# Side-chain changes in a nanobody directed at an LCCL domain

The target is an LCCL domain-containing protein from Ciona intestinalis, possibly a single domain of it: MASILAIQKLVDQIKLQLQPVVRVDCVTQDKNIWAGKYLALCPANCNNLTIASLKLWGFLVYTGDSRICQAAIHSGNLNATGGLVKIEKTTGVQKYFGITRNGLTSRSSTFYPSSFQVKPAV

The starting binder is a 121-residue nanobody (VHH): QVQLVESGGGLVQAGGSLRLSCAASGFTFSLNPMHWYRQAPGKEREWVAAINSSGSKTHYADSVKGRFTISRDNAKNTVYLQMNSLKPEDTAVYYCNVFLLLTRYYYANYWGQGTQVTVSA

Predicted complex (target, then binder):
């Protein structure tokens, strides 16, 4: 029989693999997604400047009102073809540092109460 | 080195009040925003409130807005949570939190050990 600890470990691994998948568009902001950790399915061309009234602040840690799919490309976790990325909410910081990466320029910001990070989907 | 120590929790009847404190050390408190989180049994940890480095801007979760007030005293390196009109749903372990940039490209979260708040019907 598997131990209680082994069963707990399997349950935790299943919960991690069953993270919600959220279909988003190029302008969807993290603050509008309820889940603390989720897979975002981004469409193609979220780096297209014709849709870029950029709402993108930070690097490595983005403000919660930043656009998910723009952050995914900026961070290097997606290219222009779109796809899945992992989004993990975290706490806000006093200062976010803007930088140009992968064709997108993020802005610096002062305090925002929430943040997110972008990780590979797998 | 970074230490966050919560205090002020306890047992209180619904409608009552408590004031939580978090004493901070090991980082420049006055340059960093502070947060309160809570975790009820069987639930994920949830954000409650945030205050910027100067104390001039505050933010609250919808479930506590109007009842809780976050404040800070930068001379004492202490952040506070005044909790009024407490409900049984506010029963949780309350955690103080800071998310620090430690190097140019590395951030780390720090948490206190938590203080238990129990609100009886």
């Amino acid at each position: 029989m598997a131990s209680i600890l082994a069963i707990q470990k399997l349950v935790d691994q299943i919960k991690l693999q069953l993270q919600p998948v959220v279909r988003v568009d190029c302008v969807t902001q993290d603050k509008n997604i309820w889940a603390g950790k989720y897979l975002a399915l981004c469409p193609a061309n979220c780096n297209n400047l014709t849709i870029a009234s950029l709402k993108l602040w930070g690097f490595l840690v983005y403000t919660g009102d930043s656009r998910i799919c723009q952050a995914a490309i900026h961070s290097g976790n997606l290219n222009a073809t779109g796809g899945l990325v992992k989004i993990e909410k975290t706490t806000g910081v006093q200062k976010y540092f803007g930088i140009t990466r992968n064709g997108l320029t993020s802005r610096s910001s002062t305090f925002y109460p929430s943040s997110f990070q972008v990780k590979p989907a797998v | 080195q970074v230490q966050l120590v919560e205090s002020g929790g306890g047992l209180v009847q619904a409608g009552g009040s408590l004031r939580l404190s978090c004493a901070a050390s090991g980082f420049t408190f006055s340059l960093n925003p502070m947060h309160w989180y809570r975790q009820a049994p069987g639930k994920e940890r949830e954000w409650v409130a945030a205050i910027n480095s100067s104390g001039s801007k505050t933010h609250y979760a919808d479930s506590v807005k109007g009842r809780f007030t976050i404040s800070r005293d930068n001379a004492k390196n202490t952040v506070y949570l005044q909790m009024n009109s407490l409900k049984p749903e506010d029963t949780a372990v309350y955690y103080c939190n800071v998310f620090l940039l430690l190097t140019r490209y590395y951030y780390a979260n720090y948490w206190g050990q938590g203080t238990q708040v129990t609100v009886s019907a």

The site consists of the target's strand residues T90 and T91 and its loop residues F59, L60, V61, G92, V93, Q94, K95, F97, F111 and P113. Positions are numbered sequentially along each chain, without an antibody numbering scheme. All structures and statements about binding here come from computation, not experiment.

In the starting model, the binder's CDR1 places P33 against target V93, Q94 and F111, while binder H35 lies against target T91, G92 and P113 and hydrogen-bonds to the G92 backbone. Framework residue Y37 also meets target T91. From CDR2, N52 and H59 rest on target F111, and S53 hydrogen-bonds to target Q94. CDR3 covers the stretch from target F59 to V61 and the region around T90, T91 and V93. Each design makes one substitution in the current lead, which at first is the starting nanobody.

1. P33R, in CDR1, gives a large predicted loss. The proline fits against target V93, Q94 and F111, but with arginine the binder cannot be placed reliably on the target. A long, charged side chain probably has too little room among these largely nonpolar neighbors. The lead keeps P33.

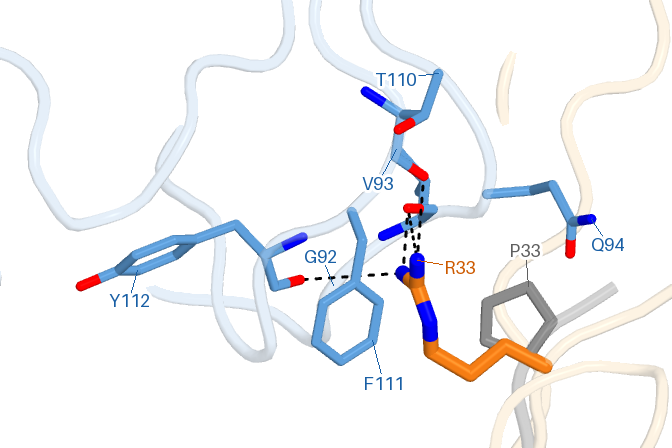
P33R is shown with target V93, Q94 and F111, with the old side chain gray, the new one orange and target residues blue. Each close-up shows one of several predicted models, with close polar atoms joined by dashes; the text goes by what most predictions agree on, which may be fewer bonds.

2. Y105R, in CDR3, scores about level with the current lead. Tyrosine lies against target F59 and L60, whereas arginine keeps only L60. The hydrocarbon part of arginine may stand in for some of the ring, and the F59 contact appears dispensable in this setting. The substitution is not carried forward.

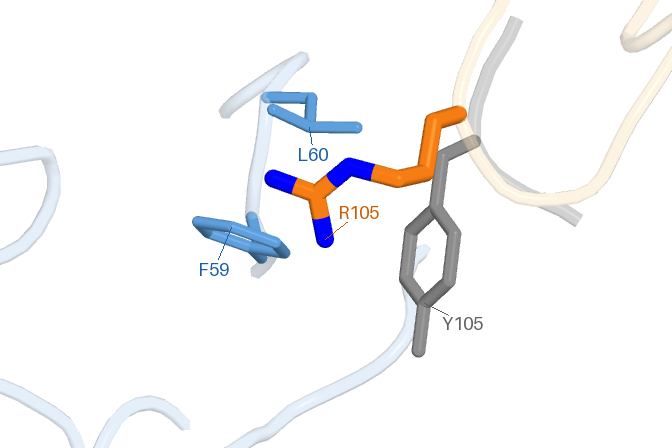
Y105R is shown beside target F59 and L60.

3. F99I, also in CDR3, is predicted to be severely damaging. Phenylalanine spans target V61, T90, T91 and V93, and the isoleucine variant yields no dependable model of the complex. Both residues are hydrophobic, so shape is the likelier cause: isoleucine branches at the beta carbon, putting bulk next to the backbone. F99 stays.

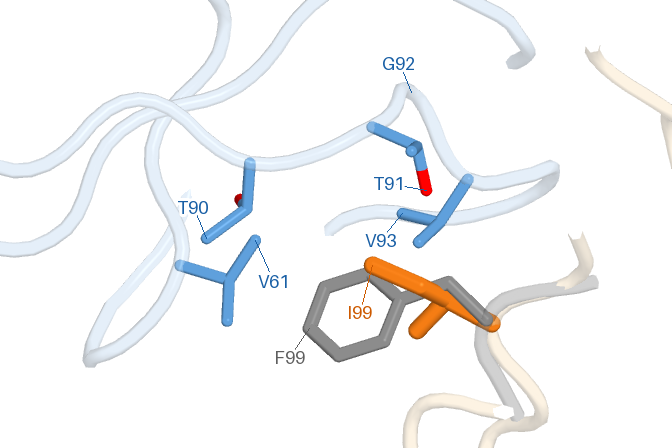
F99I is shown among target V61, T90, T91 and V93.

4. For N52D, in CDR2, the predicted effect is positive. Asparagine and aspartate both rest against target F111, so the contacts do not explain the gain. The two are nearly the same shape, which suggests that the new negative charge or altered hydrogen bonding within the loop may matter. This design becomes the current lead.

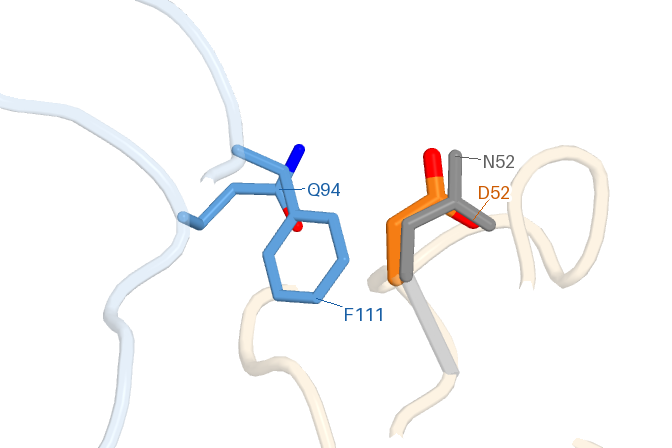
N52D is shown near target Q94 and F111.

5. Y107W is predicted to be tolerated, with no clear gain. At this CDR3 position, tryptophan covers target V61 and V93 just as tyrosine does. Either aromatic ring seems to offer the valines a suitable nonpolar face, and the larger one finds no new partner. The lead retains Y107.

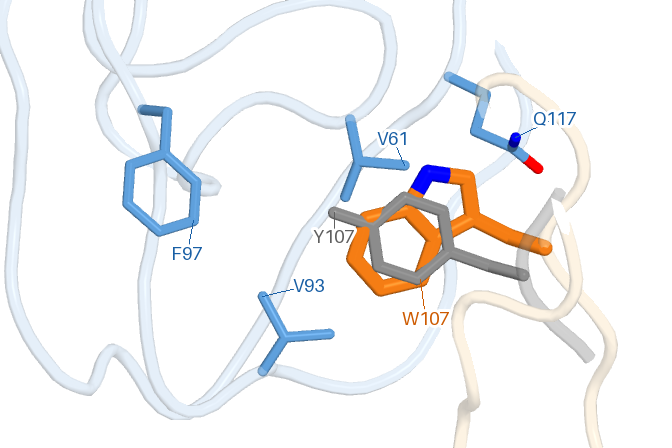
Y107W is shown with target V61, V93 and F97.

6. N109H, in CDR3, scores below the current lead. Histidine preserves the hydrogen bond that asparagine makes to target T90 and also presses against T91, but binder N97 loses its packing on T91. The ring may be crowding a neighbor that is already well placed, so an added contact need not be a net benefit. N109 is kept.

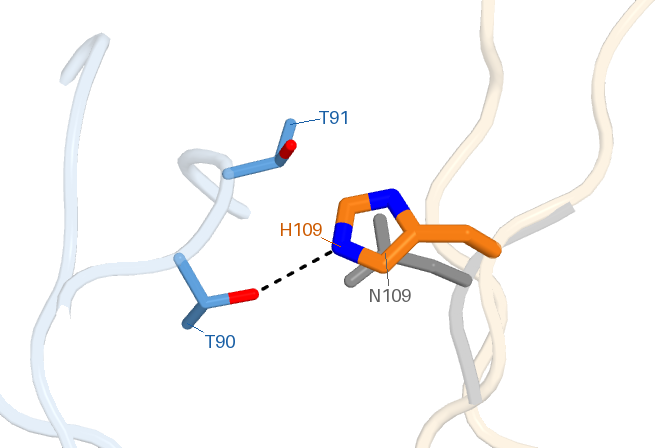
N109H is shown next to target T90 and T91.

7. F99Y brings a predicted loss. Tyrosine meets the same target residues as phenylalanine, namely V61, T90, T91 and V93, so the contact pattern offers no explanation. One possibility is that the added hydroxyl is awkward to fit, or costly to strip of water, at this spot. The substitution is dropped.

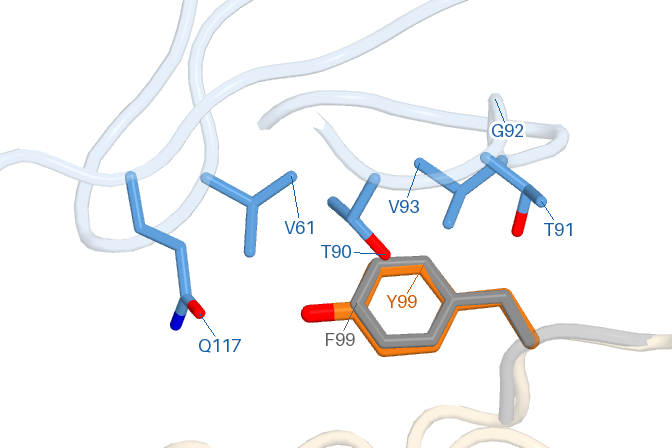
F99Y is shown with target V61, T90, T91 and V93.

8. The predicted effect of N109Q is negative. Asparagine hydrogen-bonds to target T90, while glutamine only grazes T90 and T91. The amide is the same, but an extra methylene apparently carries it out of position. Since histidine keeps the bond and also scores lower, this position seems to need compactness as well as hydrogen bonding. The lead is unchanged.

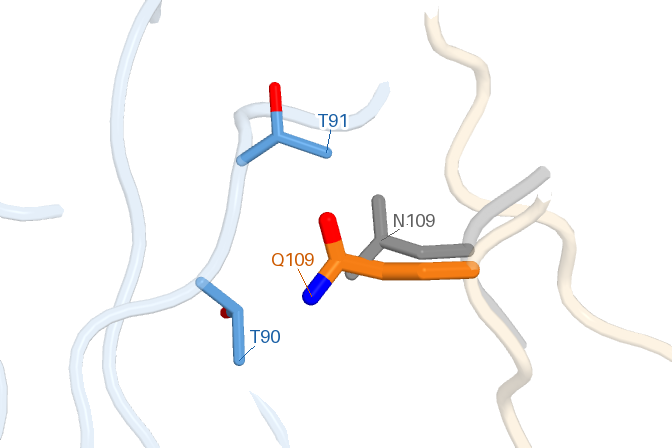
N109Q is shown alongside target T90 and T91.

9. Y107N scores far below the current lead. The tyrosine ring lies over target V61 and V93, and with asparagine in its place no trustworthy binding arrangement emerges. A small polar amide is presumably a poor cover for these hydrophobic side chains. Taken with the neutral result for tryptophan, this points to a need for a broad ring, and Y107 remains.

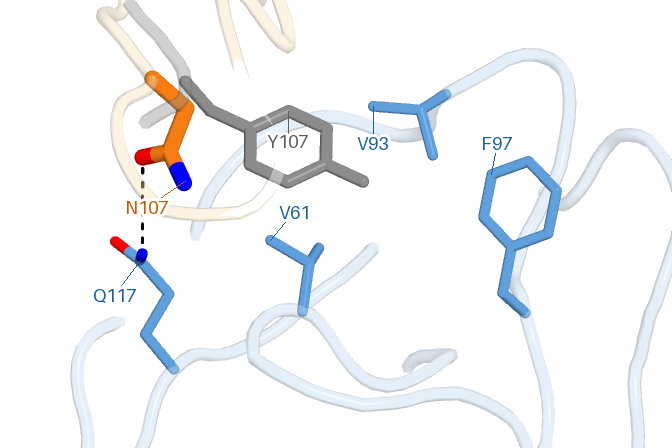
Y107N is shown near target V61, V93 and F97.

10. D52E is predicted to be damaging. Glutamate touches target F111 as aspartate does and carries the same charge, so neither feature accounts for the difference. Length is the remaining candidate: the carboxylate may be useful only when held close to the CDR2 backbone. The lead keeps D52.

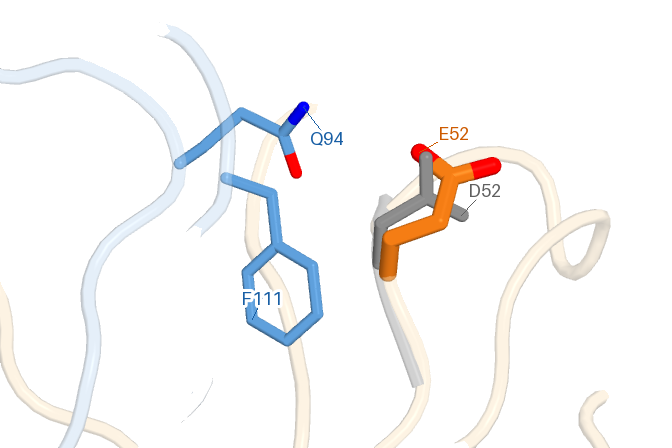
D52E is shown with target Q94 and F111.

11. With N97Q, at the start of CDR3, the predicted loss is large. Asparagine both hydrogen-bonds to target T91 and sits snugly against it, whereas the glutamine variant has no reliably modelled position on the target. Binder H35, Y37 and F99 also gather around T91, probably leaving little space for a longer amide. N97 is retained.

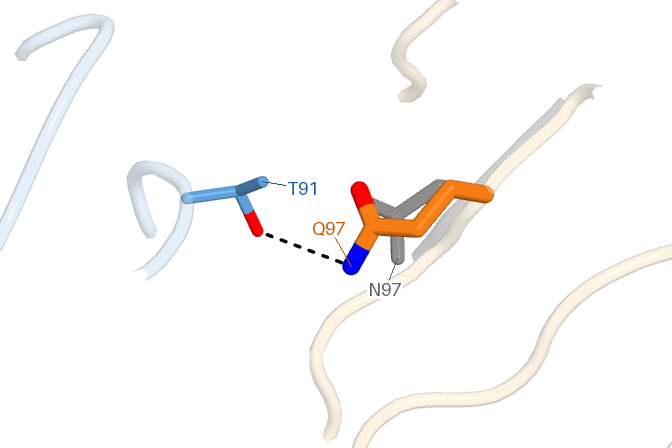
N97Q is shown beside target T91.

12. K57Q, in CDR2, leaves the prediction essentially unchanged. Lysine only brushes target T110 and F111, while glutamine settles against F111. Neither the closer contact nor the removal of a positive charge makes an evident difference, as might be expected at the rim of an interface. The lead keeps K57.

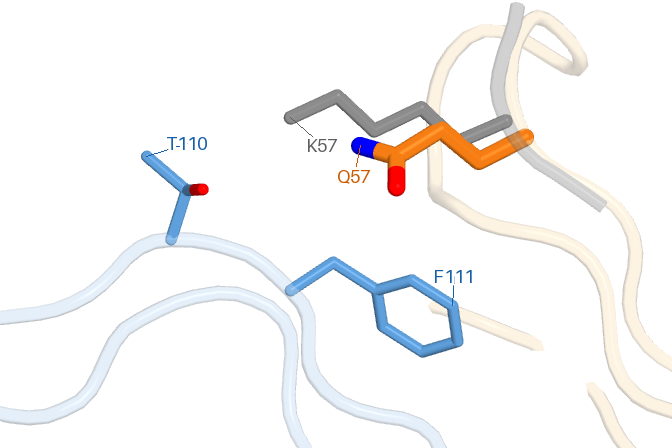
K57Q is shown near target T110 and F111.

13. P33A is predicted to be advantageous. Alanine keeps the proline's contacts with target Q94 and F111 but gives up V93. Elsewhere, binder K57 closes onto target F111 and binder Y107 draws away from target V93. A smaller side chain and a less constrained backbone may let the binder settle differently, a reading consistent with the poor result for bulky arginine. The current lead now carries P33A and N52D.

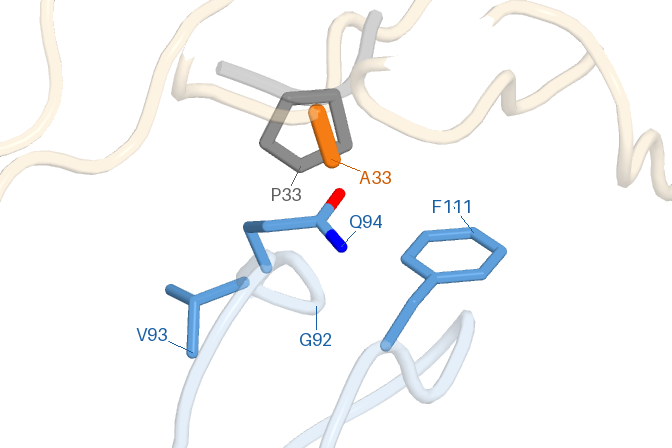
P33A is shown among target G92, V93, Q94 and F111.

14. The predicted effect of L31S, in CDR1, is neutral. Leucine and serine each make only marginal contact with target Q94. When a hydrophobic side chain can be exchanged for a small polar one with so little consequence, it probably contributes little to the interface. The substitution is not adopted.

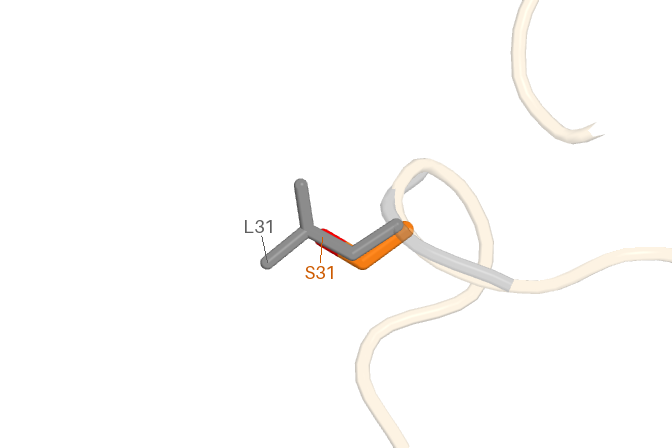
L31S is shown alone, with no target residue close enough to be drawn.

15. K57R scores on a par with the current lead. Lysine now rests on target F111, and arginine keeps that contact while adding a hydrogen bond to the F111 backbone. A bond made by a flexible side chain may barely repay the cost of displacing water and restricting motion. Glutamine is also neutral here, so the position appears permissive, and K57 stays.

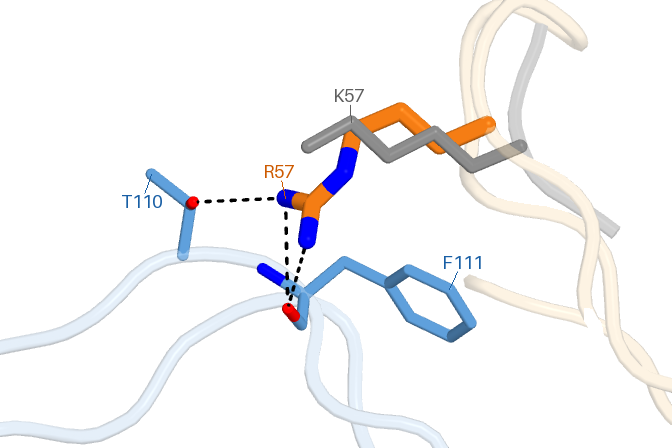
K57R is shown with target T110 and F111.

16. N32A produces neither a clear predicted gain nor a loss. This CDR1 residue only skims target Q94, whether it is asparagine or alanine. Like its neighbor at position 31, it seems to supply little through its side chain. The lead retains N32.

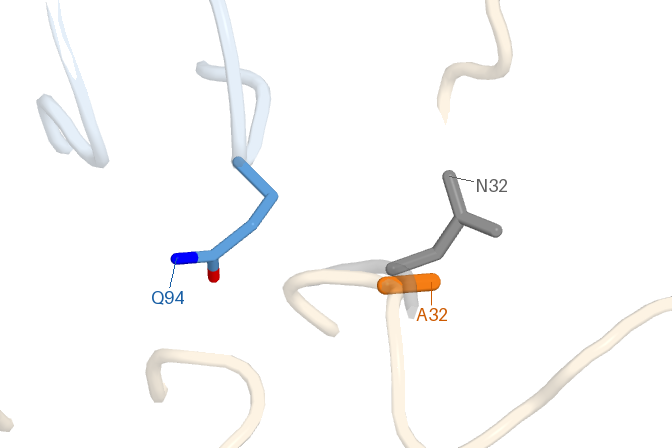
N32A is shown near target Q94.

17. F99L gives a predicted gain. Leucine holds on to target T91 and V93 but gives up the phenylalanine's contacts with V61 and T90, so wider coverage is not the explanation. It may simply fit better, being smaller than either aromatic residue, lacking the hydroxyl of tyrosine and branching farther from the backbone than isoleucine. That comparison is tentative, because isoleucine and tyrosine are assessed in earlier leads. F99L joins P33A and N52D in the current lead.

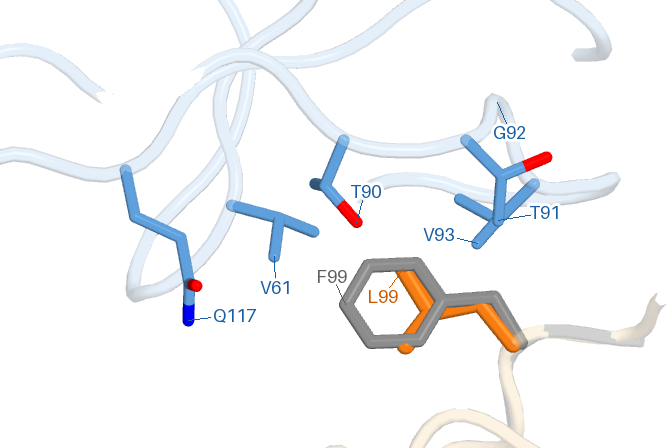
F99L is shown with target V61, T90, T91 and V93.

18. D52F is predicted to be strongly damaging. Phenylalanine touches target F111, as aspartate does, but the surrounding contacts shift: binder H35 gains target F111, binder Y107 regains target V93, and binder K57 loses F111. Pairing two aromatic rings evidently does not compensate for what is likely excess bulk, along with the loss of the carboxylate. D52 is kept.

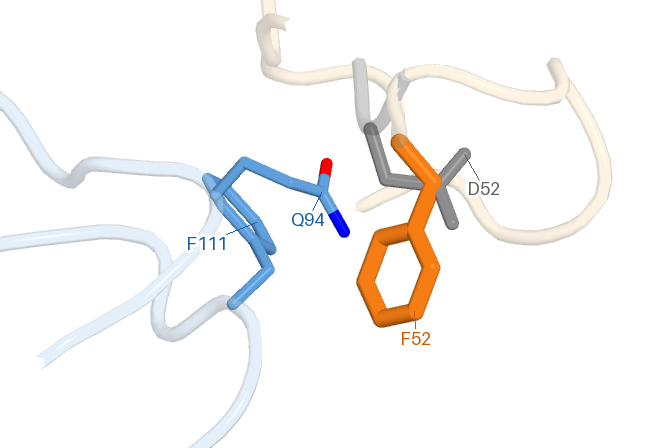
D52F is shown beside target Q94 and F111.

The best design overall carries P33A, N52D and F99L. It scores far above the starting nanobody, and its interface is predicted with confidence.

Its sequence is: QVQLVESGGGLVQAGGSLRLSCAASGFTFSLNAMHWYRQAPGKEREWVAAIDSSGSKTHYADSVKGRFTISRDNAKNTVYLQMNSLKPEDTAVYYCNVLLLLTRYYYANYWGQGTQVTVSA

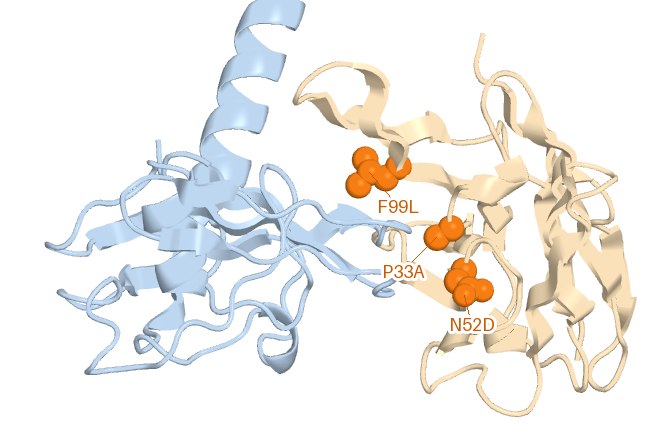
The final complex is shown with the target pale blue, the binder pale orange and the side chains that differ from the start as orange spheres.

In the final model, target T91 is a polar hub, hydrogen-bonded to binder H35, Y37 and N97. Binder N109 bonds to target T90, H35 to the backbone of target G92, and S53 to target Q94. Around these bonds, binder A33 and L99 meet target V93, and binder A33, D52, K57 and H59 surround target F111. Target P113 lies against binder H35, A50 and H59, while CDR3 residues L101, Y105 and Y107 cover target F97, F59 and the L60/V61 pair, respectively. The roles of H35, Y37, A50, S53, H59 and L101 rest on the model alone, since none is substituted.

For this target, the predictions favor compact, closely fitted side chains at the center of the binder's interface: alanine at 33, aspartate at 52, asparagine at 97 and 109, and leucine at 99. They also favor an aromatic ring at 107, near target V61. Binder positions 31, 32, 57 and 105 accept the substitutions tried, without clear benefit. They disfavor arginine at 33, larger residues at 52, 97 or 109, isoleucine or tyrosine at 99, and a small polar residue such as asparagine at 107. Throughout, predicted binding appears to depend more on side-chain length and shape than on additional contacts.